Designing a minibinder for an alkyl sulfatase C-terminal domain-containing protein

The starting design was a 79-residue minibinder that laid a short strand and three helices against its target, an alkyl sulfatase C-terminal domain-containing protein from Geodermatophilaceae. All structures and effects on binding described here were computed, not measured.

Target sequence: MATIEECMTALQGVLGPIAAHKATQGIDRTVSCRFPDLGQAVLGRLHDGTFSDLKAVEVADMPRADVRLTMDSDVLLAMTDGQLSFPKAMLAGKVKVEAPLKDMFRLRSAF

Starting design: SADFDAAPFLALIMAKDLDKKTQKGIVKRFKSLIKKAEDPEEKSILKKFLKLFKKIVKEGGYTEQEILNEIKKILKNYN

In silico complex, binder last:
């Protein structure tokens, strides 16, 4: 179980490269990542080639983001340690990603 | 437009690279998603994605671009 601060740092590592990718240029979307094991979430924004404006919130107070991720905090840490890839985590059902379908085409670099 | 779970999309792109155990698990996950889908359009899309997944796995030889083109064909009727 990680702290929410550790999760914010880890999400920068996972989502930063996706935001910088050529295929995502011009995207402007809010992002949430909910951590059921913590009861907390991280909000952020994919825009201008970055993943930024990160904020920790309680799940109960979480607004609806455009792109919505769900995972336990230790799953996120395993991805930053190179022990688990994002695609493998999604296929195993350890990470859920929900977004409008057209955004999936633009975000395919994460896949 | 309706939200979409990314896992089926990813499964199609990676289908040729997955081992048989993972392929079987993904078929079961497709069937579960189809059963849970309340929107008839979403249910129809998922059924077509499952059919495509099985075809890619059985026949092989698909490039990533060919898979993306097949996905676009399926989605063209629902945008």
């Amino acid at each position: 179980m990680a702290t929410i601060e550790e999760c914010m740092t880890a999400l920068q590592g996972v989502l930063g490269p996706i935001a910088a990718h050529k295929a995502t240029q011009g995207i402007d979307r809010t992002v949430s990542c909910r951590f059921p094991d913590l009861g907390q979430a991280v909000l952020g924004r994919l825009h201008d080639g970055t993943f930024s404006d990160l904020k920790a919130v309680e799940v109960a107070d979480m607004p609806r983001a455009d792109v919505r991720l769900t995972m336990d905090s230790d799953v996120l840490l395993a991805m930053t340690d190179g022990q688990l890839s994002f695609p493998k985590a999604m296929l195993a059902g350890k990470v859920k990603v929900e977004a409008p379908l057209k955004d999936m085409f633009r975000l395919r670099s994460a896949f | 437009s309706a939200d979409f779970d990314a896992a089926p999309f990813l499964a199609l792109i990676m289908a040729k690279d997955l081992d048989k155990k993972t392929q079987k698990g993904i078929v079961k996950r497709f069937k579960s998603l189809i059963k849970k889908a309340e929107d008839p359009e979403e249910k129809s899309i998922l059924k077509k994605f499952l059919k495509l997944f099985k075809k890619i796995v059985k026949e092989g030889g698909y490039t990533e671009q060919e898979i993306l083109n097949e996905i676009k064909k399926i989605l063209k009727n629902y945008n």

The binder's F4 and A6 made backbone hydrogen bonds to A99 and V97 on a target strand, while its D3 formed salt bridges with target R64 and R68. On one side, binder L10, M14 and I26 gathered around target L91, and binder R29 hydrogen-bonded to the backbone of target M90 and L91. On the other, binder F9, I71, K72 and L75 surrounded target F105. Each trial mutated the working design, meaning the best one found up to that point.

Trial 1. The mutations were D to Q at position 5 and A to S at position 6. In silico, affinity declined relative to the starting design. Binder D5 had only grazed the target, but A6 had rested against target V97 and M104, a greasy spot that may suit a serine hydroxyl poorly. The variant had no reliable pose to check this against.

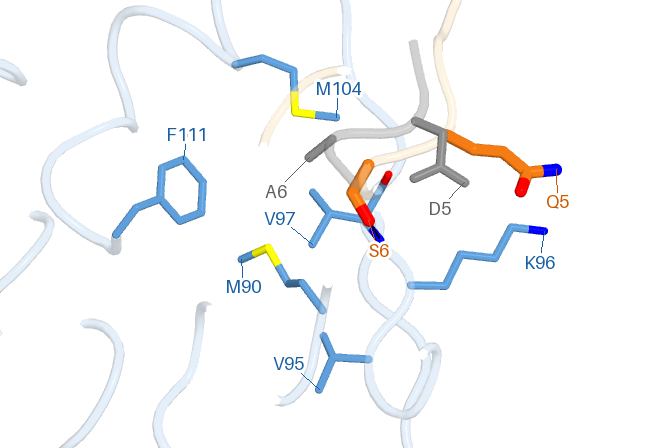
Binder mutations D to Q at 5 and A to S at 6 near target K96, V97 and M104, with old side chains gray, new ones orange and target residues blue. Here and below, any dashes link polar atoms that lie close in one sampled model; the text goes by what most predictions agree on, which may be fewer bonds.

Trial 2. Next came A to I at position 6 and M to Y at position 14. With both in place, binding was expected to stay about level. Binder I6 kept the backbone bond to target V97 and traded target M104 for L107 and F111. The tyrosine touched target P87 and L91, as methionine had. Elsewhere, binder F9 gained target R108 and binder L10 lost target P87. These exchanges may have cancelled out, and the starting design stayed.

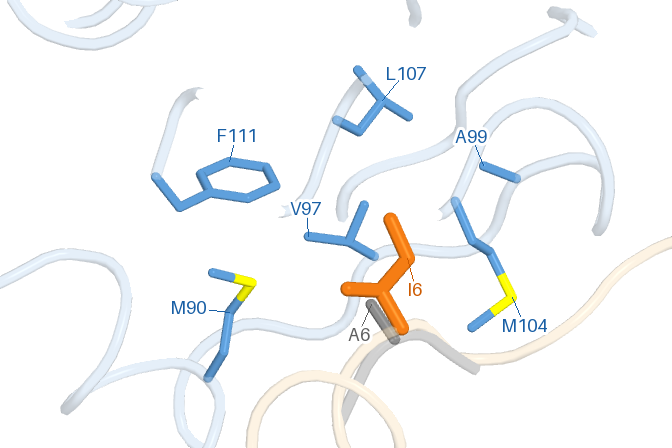
A to I at binder position 6, with target V97, M104, L107 and F111.

Trial 3. This trial paired F to N at position 4 with K to Q at position 72. There was reason to expect neither stronger nor weaker binding, and neither mutation was kept. Binder N4 lost the backbone bond to target A99 but still touched target L101, while Q72 lay against target F105 as lysine had. Retaining that packing may have been enough.

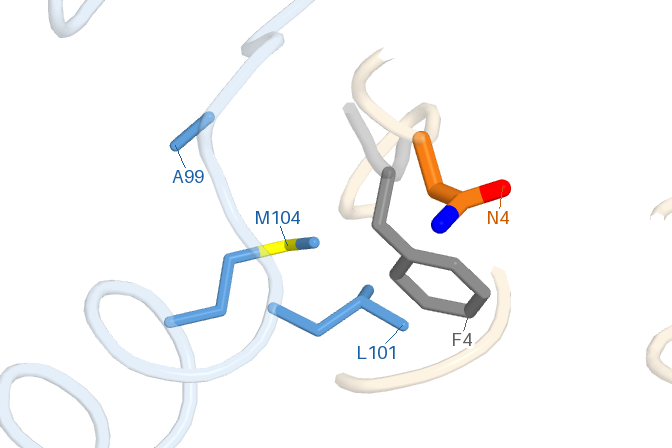
F to N at binder position 4, with target A99, L101 and M104.

Trial 4. The changes were F to W at position 9 and R to W at position 29. The prediction was that they left the binder holding on less tightly. Binder F9 had leaned on target F105, and R29 had bonded to the target backbone. No dependable pose emerged, but either bulky tryptophan could have crowded its site.

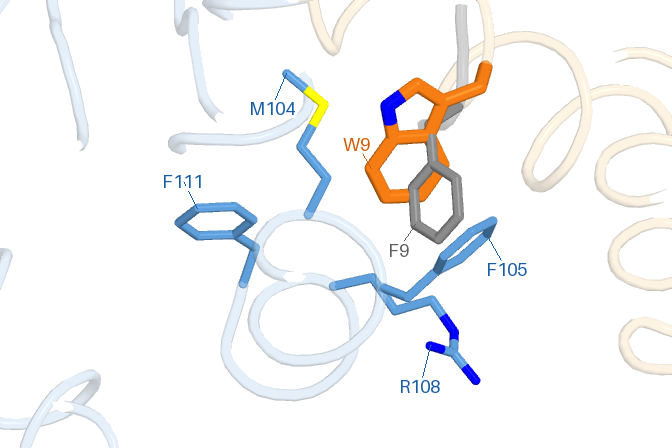
F to W at binder position 9, with target M104, F105, R108 and F111.

Trial 5. Introducing D to M at position 5 and I to V at position 26 brought an improvement in predicted binding. Methionine settled against target K96, which aspartate had only brushed, plausibly because it suits the hydrocarbon stem of lysine. The shorter valine nearly lost touch with target L91, while nearby binder R29 gained contact with target A92 and G93, including a hydrogen bond to the A92 backbone. Either mutation could have been responsible, and both entered the working design.

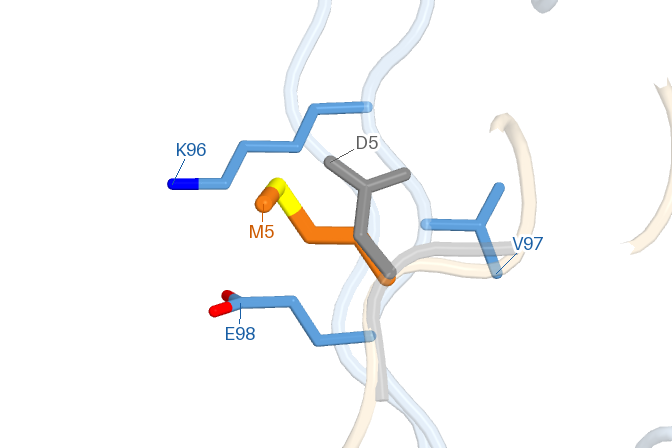
D to M at binder position 5, with target K96, V97 and E98.

Trial 6. The fourth helix received L to Y at position 68 and I to N at position 71. Per the model, the pair probably lowered affinity. Both original residues had touched target F105, and binder L68 also reached target R108. Asparagine is a poor substitute for a hydrophobe beside a phenyl ring, and tyrosine needs more room, though the variant's placement was too uncertain to confirm either idea.

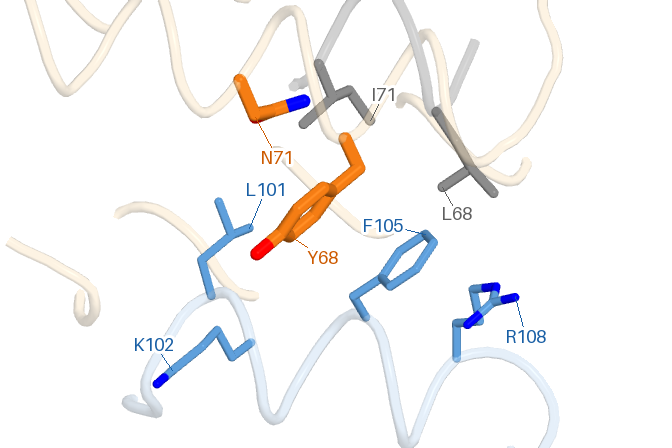
Binder mutations L to Y at 68 and I to N at 71, with target L101, F105 and R108.

Trial 7. This variant combined D to W at position 3, R to I at position 29 and I to F at position 71. Its computed affinity fell far below the working design's, and it had no trustworthy pose. Tryptophan could not replace the salt bridges to target R64 and R68, which seems a likely cost. The other mutations removed a hydrogen-bonding side chain near target A92 and added bulk beside target F105, so the blame could be shared.

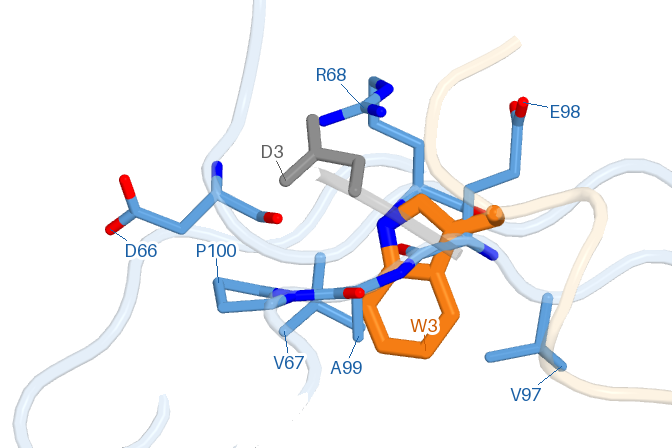
D to W at binder position 3, overlaid on the earlier design's pose, with target R68, E98 and A99.

Trial 8. Here the mutations were A to S at position 6 and A to I at position 7. Once they were made, binding was expected to decrease sharply. Serine again put a hydroxyl where alanine had met target V97 and M104, and isoleucine enlarged a residue that had skimmed target M90 and L91. The new contacts were unresolved. Both variants with S6 had fared badly, though neither tested it alone.

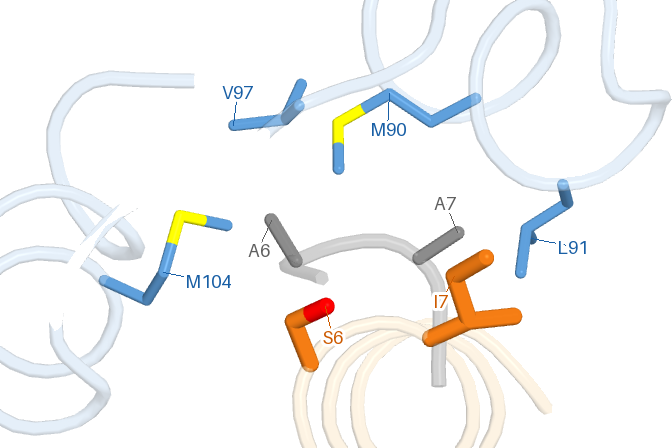
Binder mutations A to S at 6 and A to I at 7, with target M90, L91, V97 and M104.

Trial 9. The next set was M to S at position 5, F to L at position 9 and L to E at position 18. The calculations gave reason to expect much weaker binding. Binder M5 had touched target K96, F9 had spanned target M104, F105 and R108, and L18 had covered target L91. Shrinking two side chains and charging the third may have stripped away nonpolar contact, although no clear pose showed this.

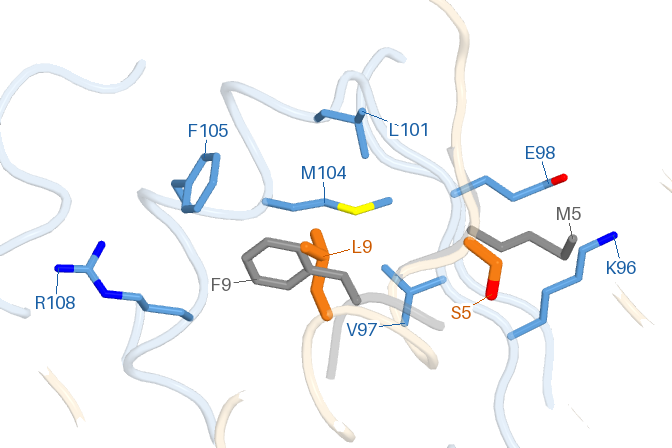
Binder mutations M to S at 5 and F to L at 9, with target K96, M104, F105 and R108.

Trial 10. This trial joined F to V at position 4 with A to I at position 6. As modelled, they probably loosened the binder's grip. The old residues had made backbone bonds to the target strand and shared contact with target M104. Both I6 and the loss of F4 had been tolerated in separate variants, so without a reliable pose the contacts did not explain this result.

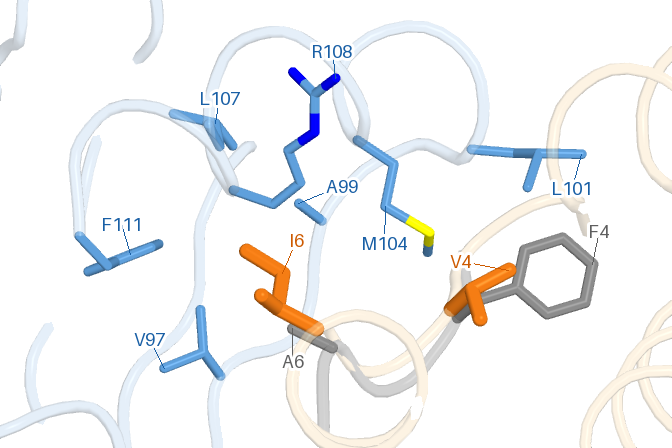
Binder mutations F to V at 4 and A to I at 6, with target V97, A99, L101 and M104.

Trial 11. Introducing A to G at position 2 and A to F at position 11 gave a decline in predicted binding. Both alanines had been at the fringe, the first near target P100 and L101 and the second near target L91. Such faint contacts offered little explanation, and the variant's pose was uncertain.

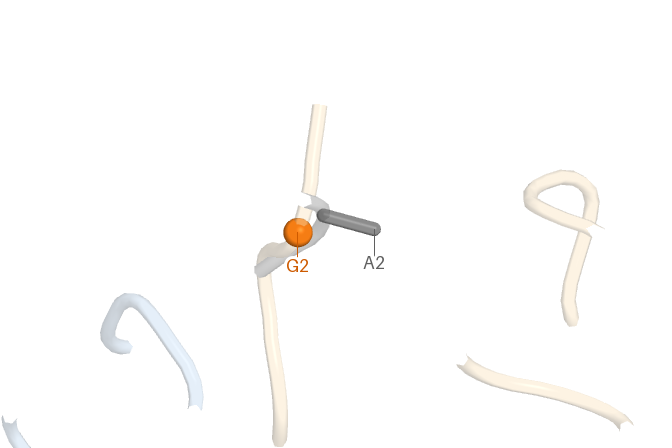
A to G at binder position 2, with no target residue close enough to draw.

Trial 12. The mutations were A to K at position 7, L to Y at position 10 and R to L at position 29. According to the model, they probably cut affinity severely. Binder L10 had nestled against target P87, M90 and L91, with A7 close by, so a hydroxyl and a charge may have been unwelcome on that nonpolar patch. Leucine at 29 also lacked arginine's hydrogen-bonding groups. The variant could not be placed with confidence.

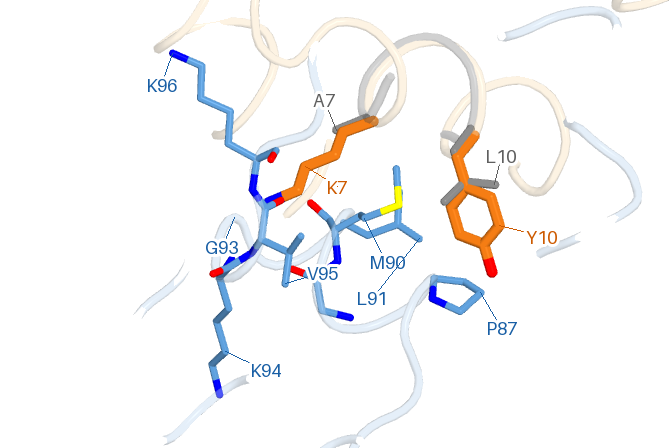
Binder mutations A to K at 7 and L to Y at 10, overlaid on the earlier design's pose, with target P87, M90 and L91.

Trial 13. This variant carried A to Y at position 11, R to Q at position 29 and K to F at position 72. In silico, its affinity dropped steeply against the working design. Large rings replaced an alanine near target L91 and a lysine lying on target F105, while glutamine shortened the reach toward target A92. Crowding was possible, but with no settled pose the cause remained open.

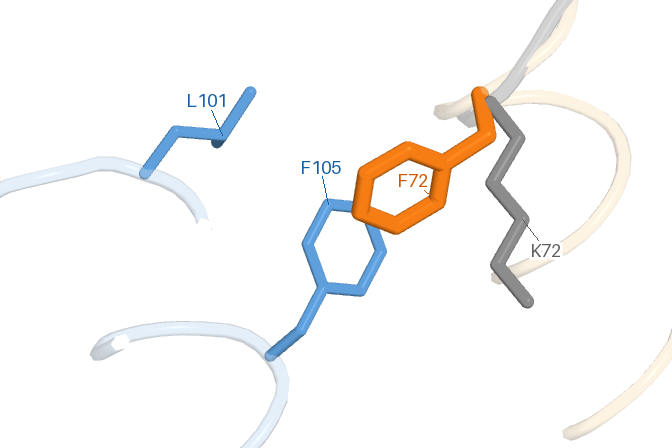
K to F at binder position 72, overlaid on the earlier design's pose, with target L101 and F105.

Trial 14. Next came M to H at position 5, L to F at position 10 and R to N at position 29. With these in place, binding was expected to increase greatly. Binder F10 kept target M90 but left P87 and L91 for M104, L107, R108 and F111. Binder H5 only brushed the target strand, and N29 stayed against target A92 and G93 without arginine's hydrogen bonds. Binder A7 and V26 gained target M90 and L91, respectively, while binder A6 and M14 lost target M104 and P87. The phenyl ring's reach across a largely hydrophobic surface was an appealing explanation, though it was never tested alone. All three mutations were carried forward.

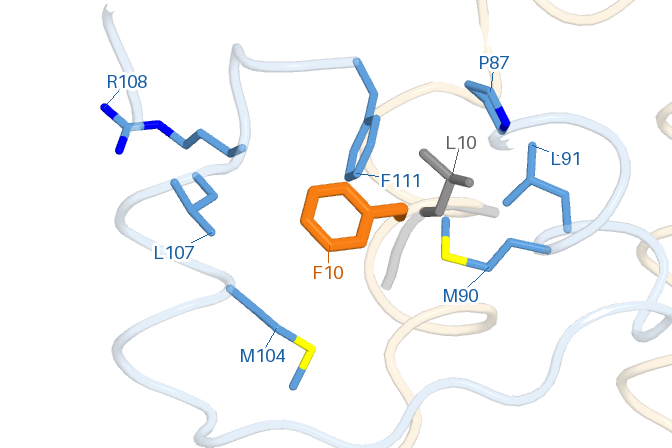
L to F at binder position 10, with target M90, M104, L107, R108 and F111.

Trial 15. The changes were F to E at position 4 and L to E at position 18. There was reason to expect far weaker binding. Binder F4 and L18 had covered target L101 and L91, and burying carboxylates against leucines is costly. Since neutral asparagine had been tolerated at 4, charge at either site was a plausible cause, though no firm pose supported it.

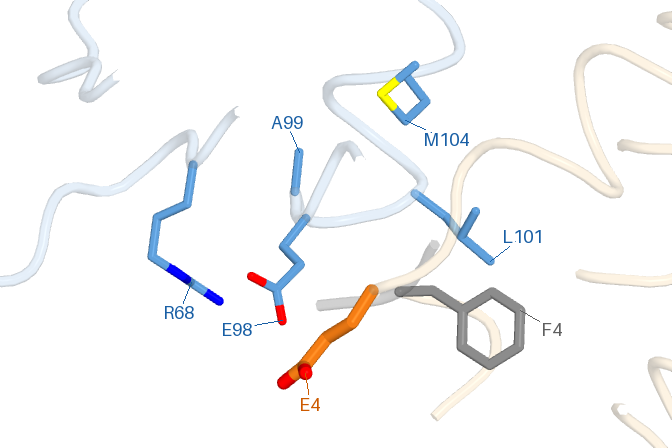
F to E at binder position 4, with target E98, A99, L101 and M104.

Trial 16. This trial combined G to A at position 25, K to N at position 36 and N to D at position 69. By prediction, they left the binder holding the target more tightly. Alanine rested on target A92, which glycine had hardly reached, and binder A6 regained target M104. Alanine may also have steadied the second helix. Positions 36 and 69 had no lasting target contact before or after, but indirect effects could not be excluded. All three were kept.

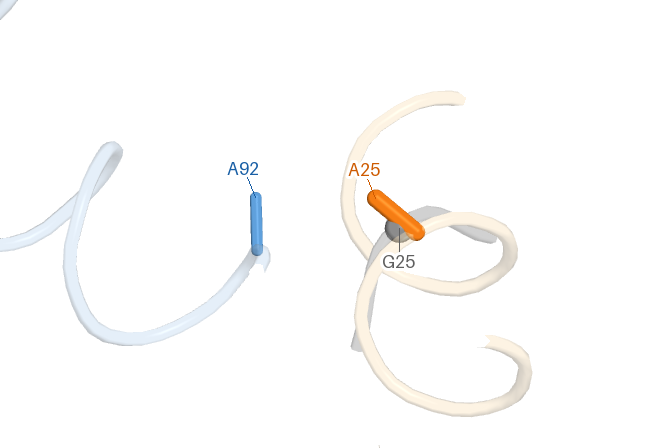
G to A at binder position 25, with target A92.

The design from trial 16 was the best overall, with a confidently modelled interface and far better predicted binding than the start. It carried H5, F10, A25, V26, N29, N36 and D69.

Final design: SADFHAAPFFALIMAKDLDKKTQKAVVKNFKSLIKNAEDPEEKSILKKFLKLFKKIVKEGGYTEQEILDEIKKILKNYN

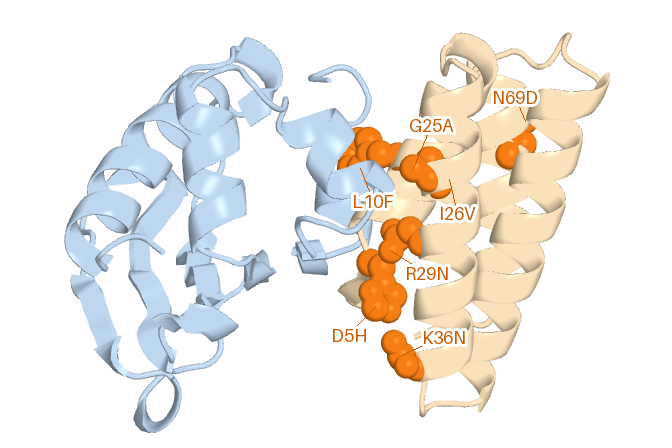
The final complex, with the target pale blue, the binder pale orange and side chains that differ from the start as orange spheres.

The predictions favored a hydrophobic center built from the binder's first helix: phenylalanine at 10 between target M90, M104, L107 and F111, phenylalanine at 9 against target M104 and F105, and a nonpolar residue such as alanine at 6. Aliphatic side chains at binder 68, 71 and 75 covered target F105 and L101, while binder M14, L18, A25 and V26 covered target L91 and A92. Around that center, the favored design kept backbone pairing at 4 and 6, an aspartate at 3 for target R64 and R68, and a glutamate at 64 for target R108. Position 29 did not require arginine, since a compact asparagine served in the best design.

Because mutations always came in groups, the warnings are tentative. The predictions went against variants with glutamate at 4 or 18, a hydroxyl at 6 or 10, tryptophan in place of the acid at 3, aromatic rings at 11, or replacements for binder F9 and I71. They favored well-fitted nonpolar side chains on the target's hydrophobic surface, with acidic ones placed where its arginines could meet them.